Binding a strand edge and its neighbouring helices on a phosphohistidine phosphatase

An exposed beta strand offers backbone groups that need hydrogen-bond partners in the right geometry, while the helices beside it mix nonpolar patches with charged side chains. A binder has to displace water from both kinds of surface at once. That is the problem at this site on a phosphohistidine phosphatase from Polyangiaceae. All structures and outcomes here are model predictions, and experiments might show something different.

The target sequence: MEILIVRHGQAVDDAPGLGDGGRWLTARGRKLTRRVARWLSKRKERRPVAIWTSQLVRAVQTAEILAEAAGLTEVSVAAELSPGLDPTALIRLLSLHGDAGPLVLVGHEPLLSALITALLGHANWSGVVSGGKAEPRPKLKKSGIVALVWDQRAPAQLHFVLDPKEMKLGMSSRGMTISSSTRKRAAKTKHDVSRGSDFSDEP

The starting design, a 76-residue minibinder: GGLVVLPSTENNVTVRFDRPDGVEPVRLAPETKRGLVARHRALRKGEPTREQIRALHRFLQEMVAEAHRAERRRAQ

The binder's first strand pairs with the target, with Val4, Leu6 and Ser8 making backbone hydrogen bonds to target Val77, Val75 and Thr73. Its first helix lies near target Glu64, and its second crosses target Trp24 and Val57. Each variant is built on the best design so far, the incumbent, and compared with it.

We begin with L3Y in the first strand, where Leu3 rests against target Trp52, Ser76 and Ala78. The binder bearing L3Y is predicted to underperform the incumbent by a wide margin. No reliable bound arrangement emerges, so we can only infer that the site has too little room for a rigid ring tipped with a hydroxyl.

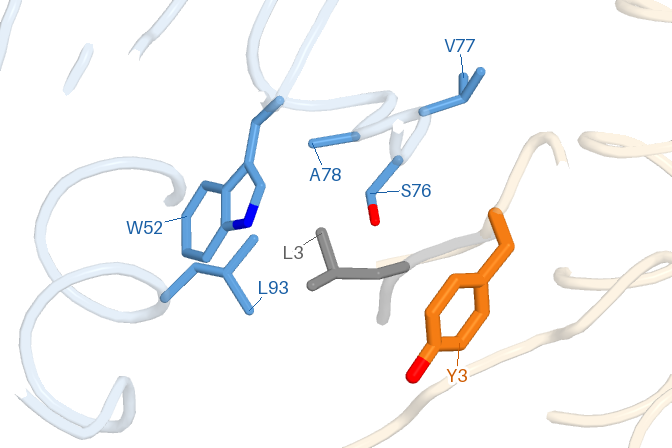
L3Y laid onto the earlier design's pose, with the old side chain gray, the new one orange, and target Trp52, Ser76, Ala78 and Leu93 blue. Here and below, any dashes link polar atoms that lie close in one sampled model; the text goes by what most predictions agree on, which may be fewer bonds.

Further along that strand, P7K replaces a proline that only grazes target Glu64, Thr73 and Glu74. Grafting P7K onto the incumbent improves its predicted grip on the target. Lys7 lies against Glu74, although binder Leu6 and Ser8 give up some contacts, including a hydrogen bond to target Glu64. Proline restricts the backbone and lacks an amide hydrogen, so its removal may suit the strand. P7K is carried forward.

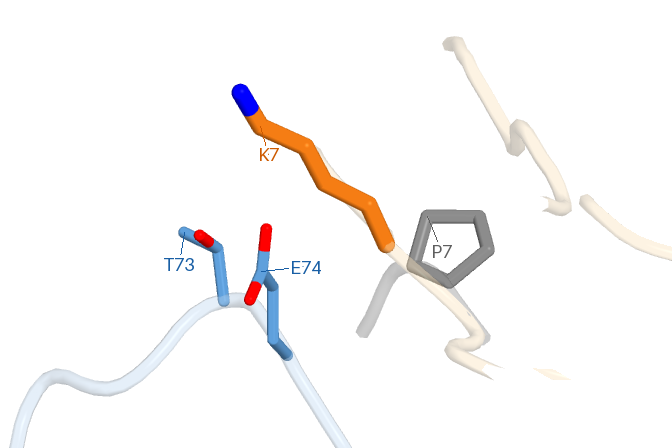
P7K beside target Thr73 and Glu74.

In the second helix, L60Q changes a leucine that touches target Gln55 and Val60. Bearing this substitution, the binder is modelled to bind far less strongly. Gln60 still meets Gln55 but loses Val60. A polar amide is probably a poor partner for that hydrocarbon surface, and a salt bridge gained between binder Arg39 and target Glu64 does not make up the difference.

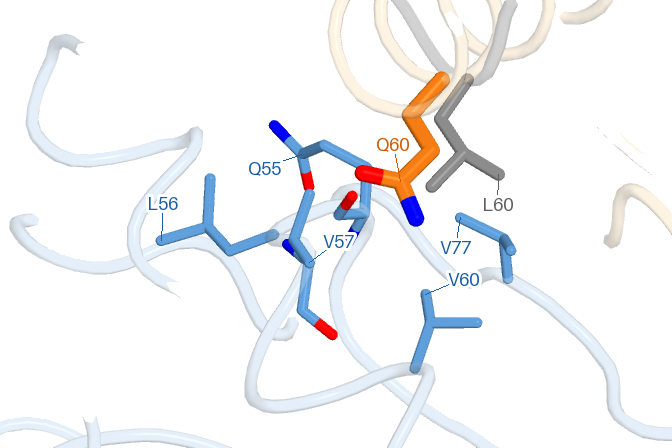
L60Q among target Gln55, Leu56, Val57, Val60 and Val77.

One turn earlier, H57R alters a histidine lying over target Gly21, Gly22 and Val57. Carrying H57R, the binder is expected to attach less firmly. Arginine keeps the glycines and hydrogen-bonds to the backbone of target Leu18, but both it and binder Ile53 lose target Val57. The compact ring seems to fit this surface better than a long, flexible chain.

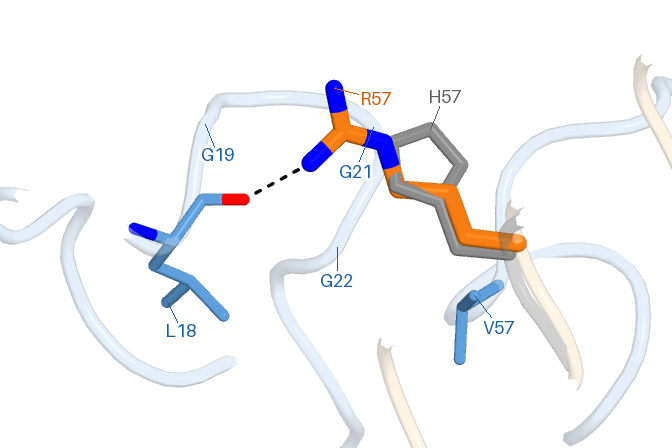
H57R with target Leu18, Gly21, Gly22 and Val57.

V4E returns to the first strand, where the backbone of Val4 pairs with target Val77. In the prediction, this variant falls far below the incumbent. It has no dependable pose from which to read contacts. Valine's branched side chain favors strand geometry, and glutamate may give up that preference while bringing a charge close to the paired backbones.

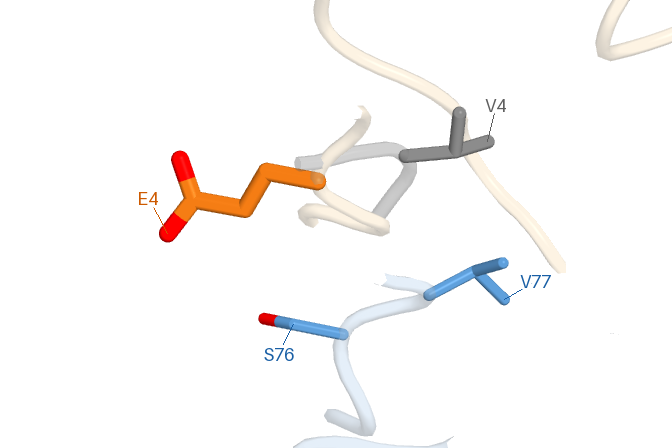
V4E next to target Ser76 and Val77.

M63A shortens a second-helix methionine that has no lasting contact with the target. Introducing it loosens the binder's computed grip. Ala63 also stays clear of the target, so the contacts do not explain the result. Methionine may help pack the binder's own fold.

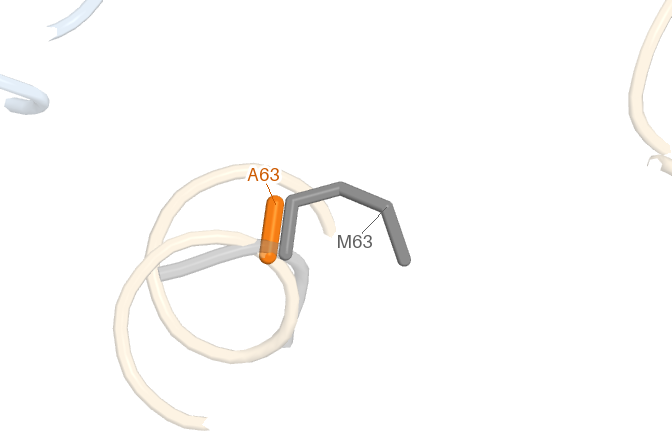
M63A, with no target residue near enough to draw.

A67L enlarges an alanine one turn further on, likewise out of steady reach of the target. With this substitution, the binder is predicted to bind more strongly. Leu67 makes no steady contact either, but binder Pro20 now meets target Leu96, and binder Arg39 forms a salt bridge with target Glu64. The effect is presumably indirect, perhaps through better internal packing. A67L joins P7K in the incumbent.

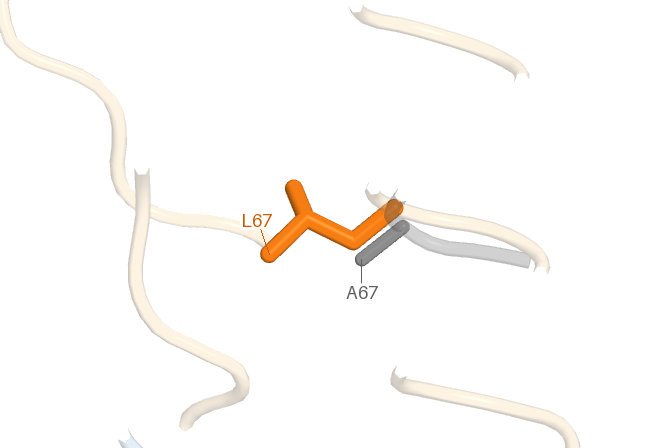
A67L, with no target residue in drawing range.

V4E is now made on this incumbent, again at the valine whose backbone bonds to target Val77. Carrying it, the binder is expected to attach far less firmly. Once more no trustworthy pose results, suggesting that the difficulty belongs to position 4 and is not relieved by Leu67.

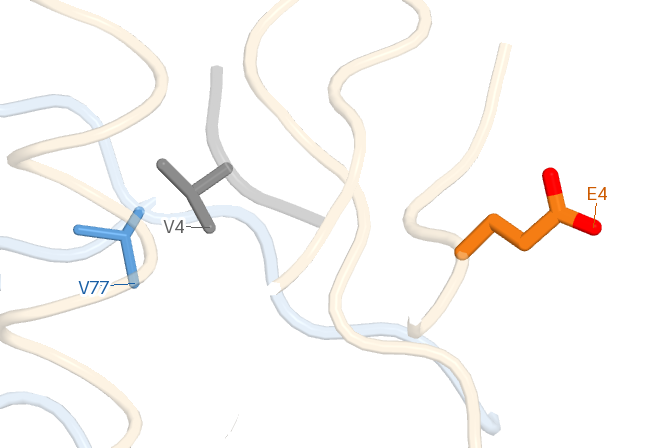
V4E laid onto the earlier design's pose, beside target Val77.

Next door, V5A trims a valine that leans on target Glu74. The binder bearing V5A is predicted to perform much like the incumbent. Ala5 still reaches Glu74, while binder Lys7 gains target Thr73 and binder Pro20 loses target Leu96. Valine's extra bulk appears dispensable here. A tie leaves the incumbent in place, so Val5 stays.

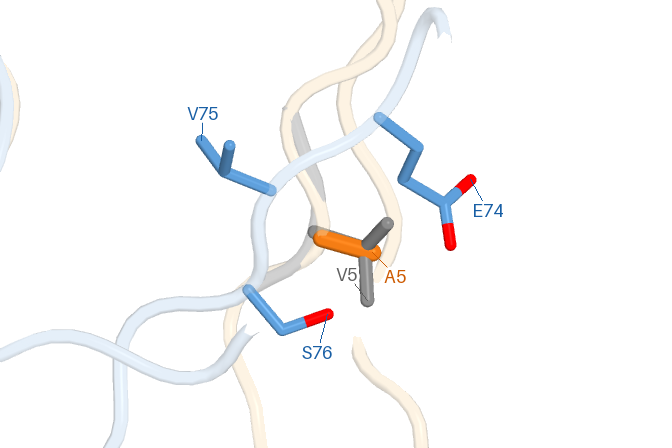
V5A alongside target Glu74, Val75 and Ser76.

R19F/L43F changes Arg19 in the second strand, which has no stable target contact, and Leu43 in the first helix, which touches target Glu64. Grafting the pair onto the incumbent improves its modelled grip. Phe43 settles against target Arg30, Gln61 and Ile65. Phe19 only brushes target His97, but binder Gly1, Leu3 and Pro20 all gain contact with that histidine. Broader aromatic packing at position 43 and better seating near His97 are both plausible, and neither substitution can be credited alone. Both are carried forward.

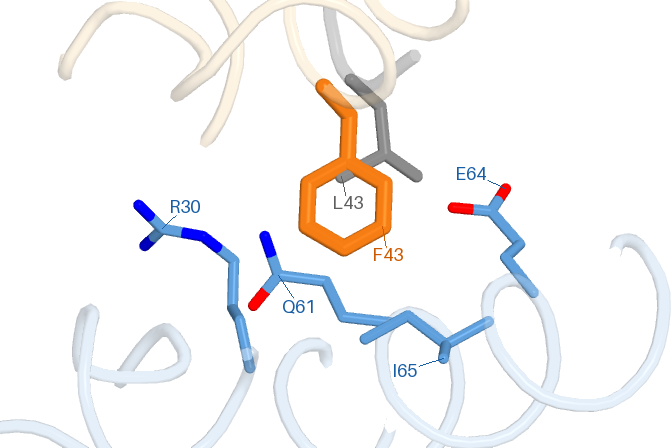
L43F amid target Arg30, Gln61, Glu64 and Ile65.

S8N replaces the first-strand serine whose backbone bonds to target Thr73. Bearing this substitution, the binder has about the same predicted binding strength. Asn8 keeps the hydrogen bond, probably because a main-chain interaction can be made with either small polar side chain. Ser8 stays.

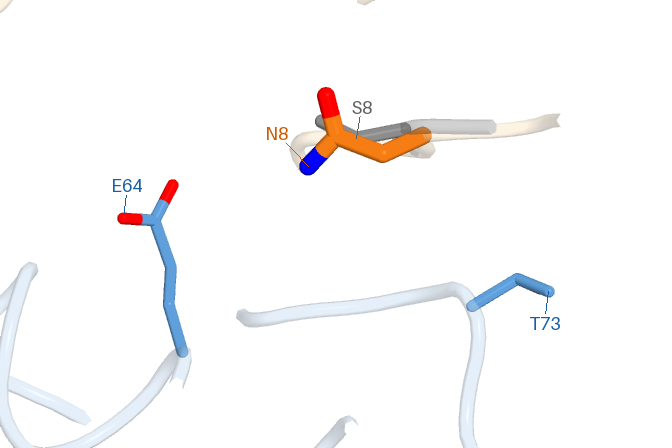
S8N near target Glu64 and Thr73.

V4R/I53T changes both the valine paired with target Val77 and a second-helix isoleucine that covers target Gly22, Trp24 and Val57. Carrying the pair, the binder is expected to attach far less firmly. Arg4 keeps the backbone bond and adds a salt bridge to target Glu80, while Thr53 retains only Trp24. The pose shifts, and binder Ser8 loses its pairing with target Thr73. A charged, less strand-favoring residue at position 4, reduced nonpolar cover at position 53, or both could be responsible.

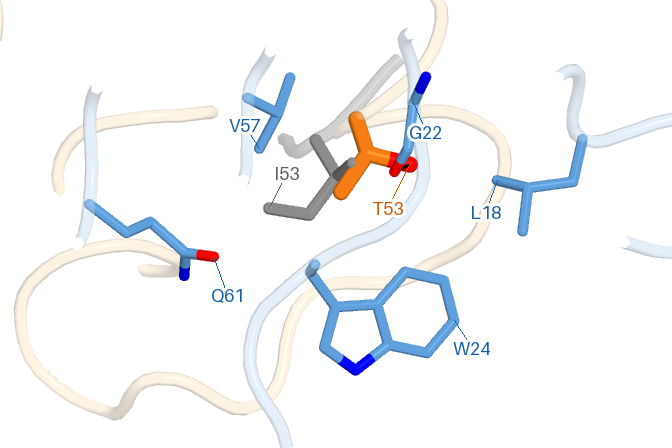
I53T with target Gly22, Trp24, Val57 and Gln61.

E47D/I53M alters that same isoleucine together with loop residue Glu47, which hydrogen-bonds to target Trp24 and forms a salt bridge with target Arg30. This variant is computed to perform about like the incumbent. The shorter Asp47 loses both partners, and Met53 keeps target Gly22 and Trp24 but not Val57. As the pose shifts, binder Phe43 reaches Val57 and binder Pro48 reaches Trp24, which may offset the losses. Neither substitution is kept.

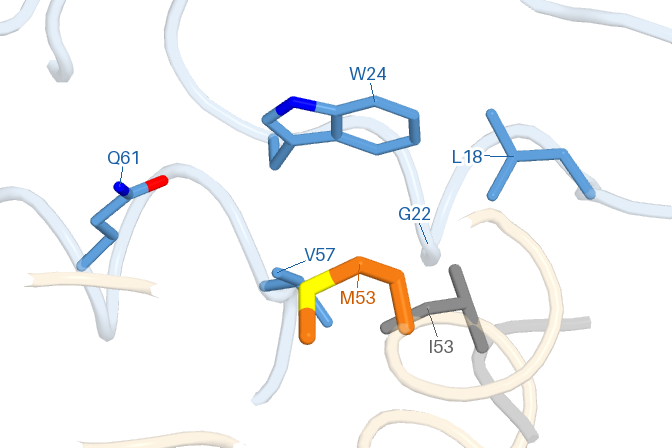
I53M with target Gly22, Trp24, Val57 and Gln61.

Back in the first strand, T9Y replaces a threonine in glancing contact with target Thr73. Grafting T9Y onto the incumbent loosens its predicted grip. Tyr9 finds no steady partner, and binder Leu3 loses target His97. The large ring may disturb the seating of the strand, though the contacts offer little explanation.

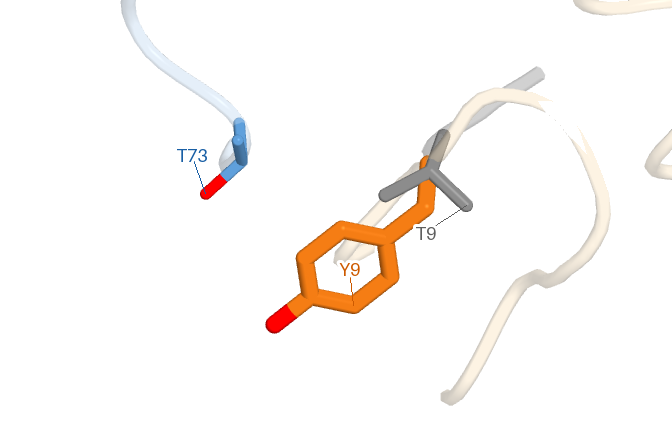
T9Y beside target Thr73.

P48Q changes a proline in the loop between the helices, where it just skims target Gln61. With this substitution, the binder is modelled to bind with essentially unchanged strength. Gln48 is equally peripheral. Binder Glu47 loses its salt bridge to target Arg30, while binder Arg54 and His57 gain contact with target Leu18, possibly an even trade. Pro48 stays.

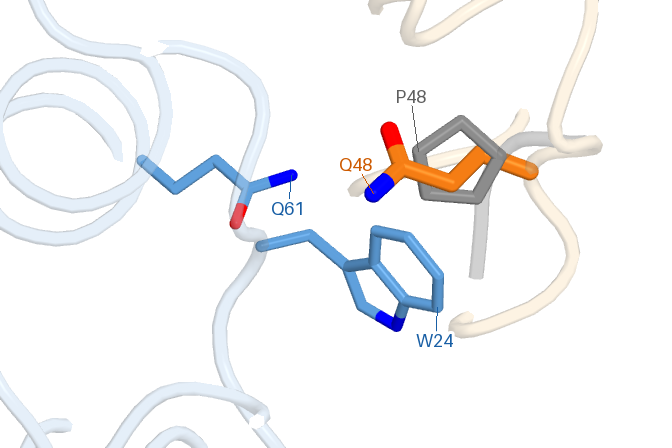
P48Q near target Trp24 and Gln61.

K7L replaces the first-strand lysine, which now lies against target Thr73 and Glu74. Carrying K7L, the binder is expected to attach with about equal firmness. Leu7 still touches Glu74. Since a neutral side chain serves as well, the earlier gain at this position probably owes more to removing proline than to adding positive charge. Lys7 stays.

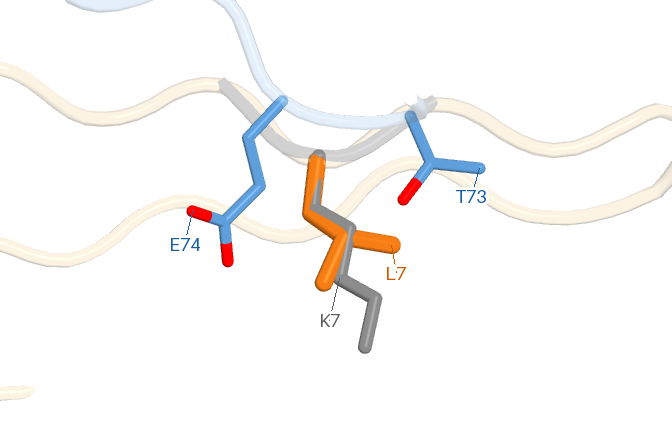
K7L beside target Thr73 and Glu74.

The best design overall carries P7K/R19F/L43F/A67L. It is predicted to bind far better than the start, and its interface is modelled with confidence.

Its sequence: GGLVVLKSTENNVTVRFDFPDGVEPVRLAPETKRGLVARHRAFRKGEPTREQIRALHRFLQEMVAELHRAERRRAQ

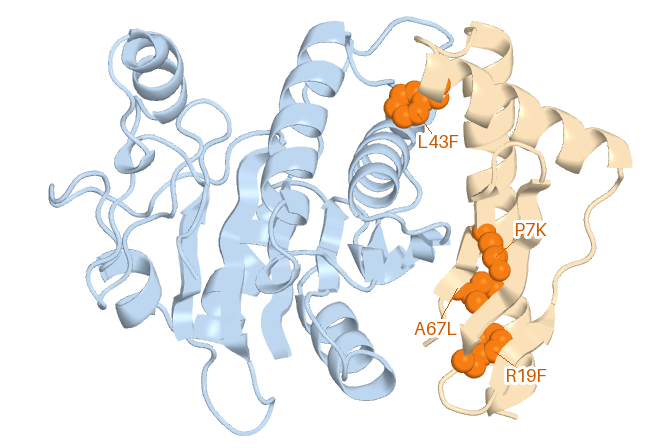
The whole final complex, with the target pale blue, the binder pale orange, and side chains that differ from the start as orange spheres.

The predictions favor a binder that pairs a regular strand with target Thr73, Val75 and Val77. Along that strand they prefer leucine to tyrosine at position 3, valine at position 4, lysine or leucine to proline at position 7, and threonine to tyrosine at position 9. Positions 5 and 8 accept modest changes.

Over the neighbouring surface, they favor close, largely nonpolar packing, with binder Ile53, Leu56, His57 and Leu60 covering the patch around target Gly22, Trp24, Val57 and Val60. The phenylalanines at binder positions 19 and 43 are favored as a pair, and large nonpolar side chains at 63 and 67 are favored even without steady target contact. Binder Arg16, Arg39 and Glu47 complement the charges of target Glu74, Glu64 and Arg30, although the Glu47 bridge appears replaceable. The changes to avoid, on these predictions, are bulky rings at positions 3 and 9, glutamate at 4, a polar amide at 60, and arginine at 57, where a new hydrogen bond comes at the expense of nonpolar packing.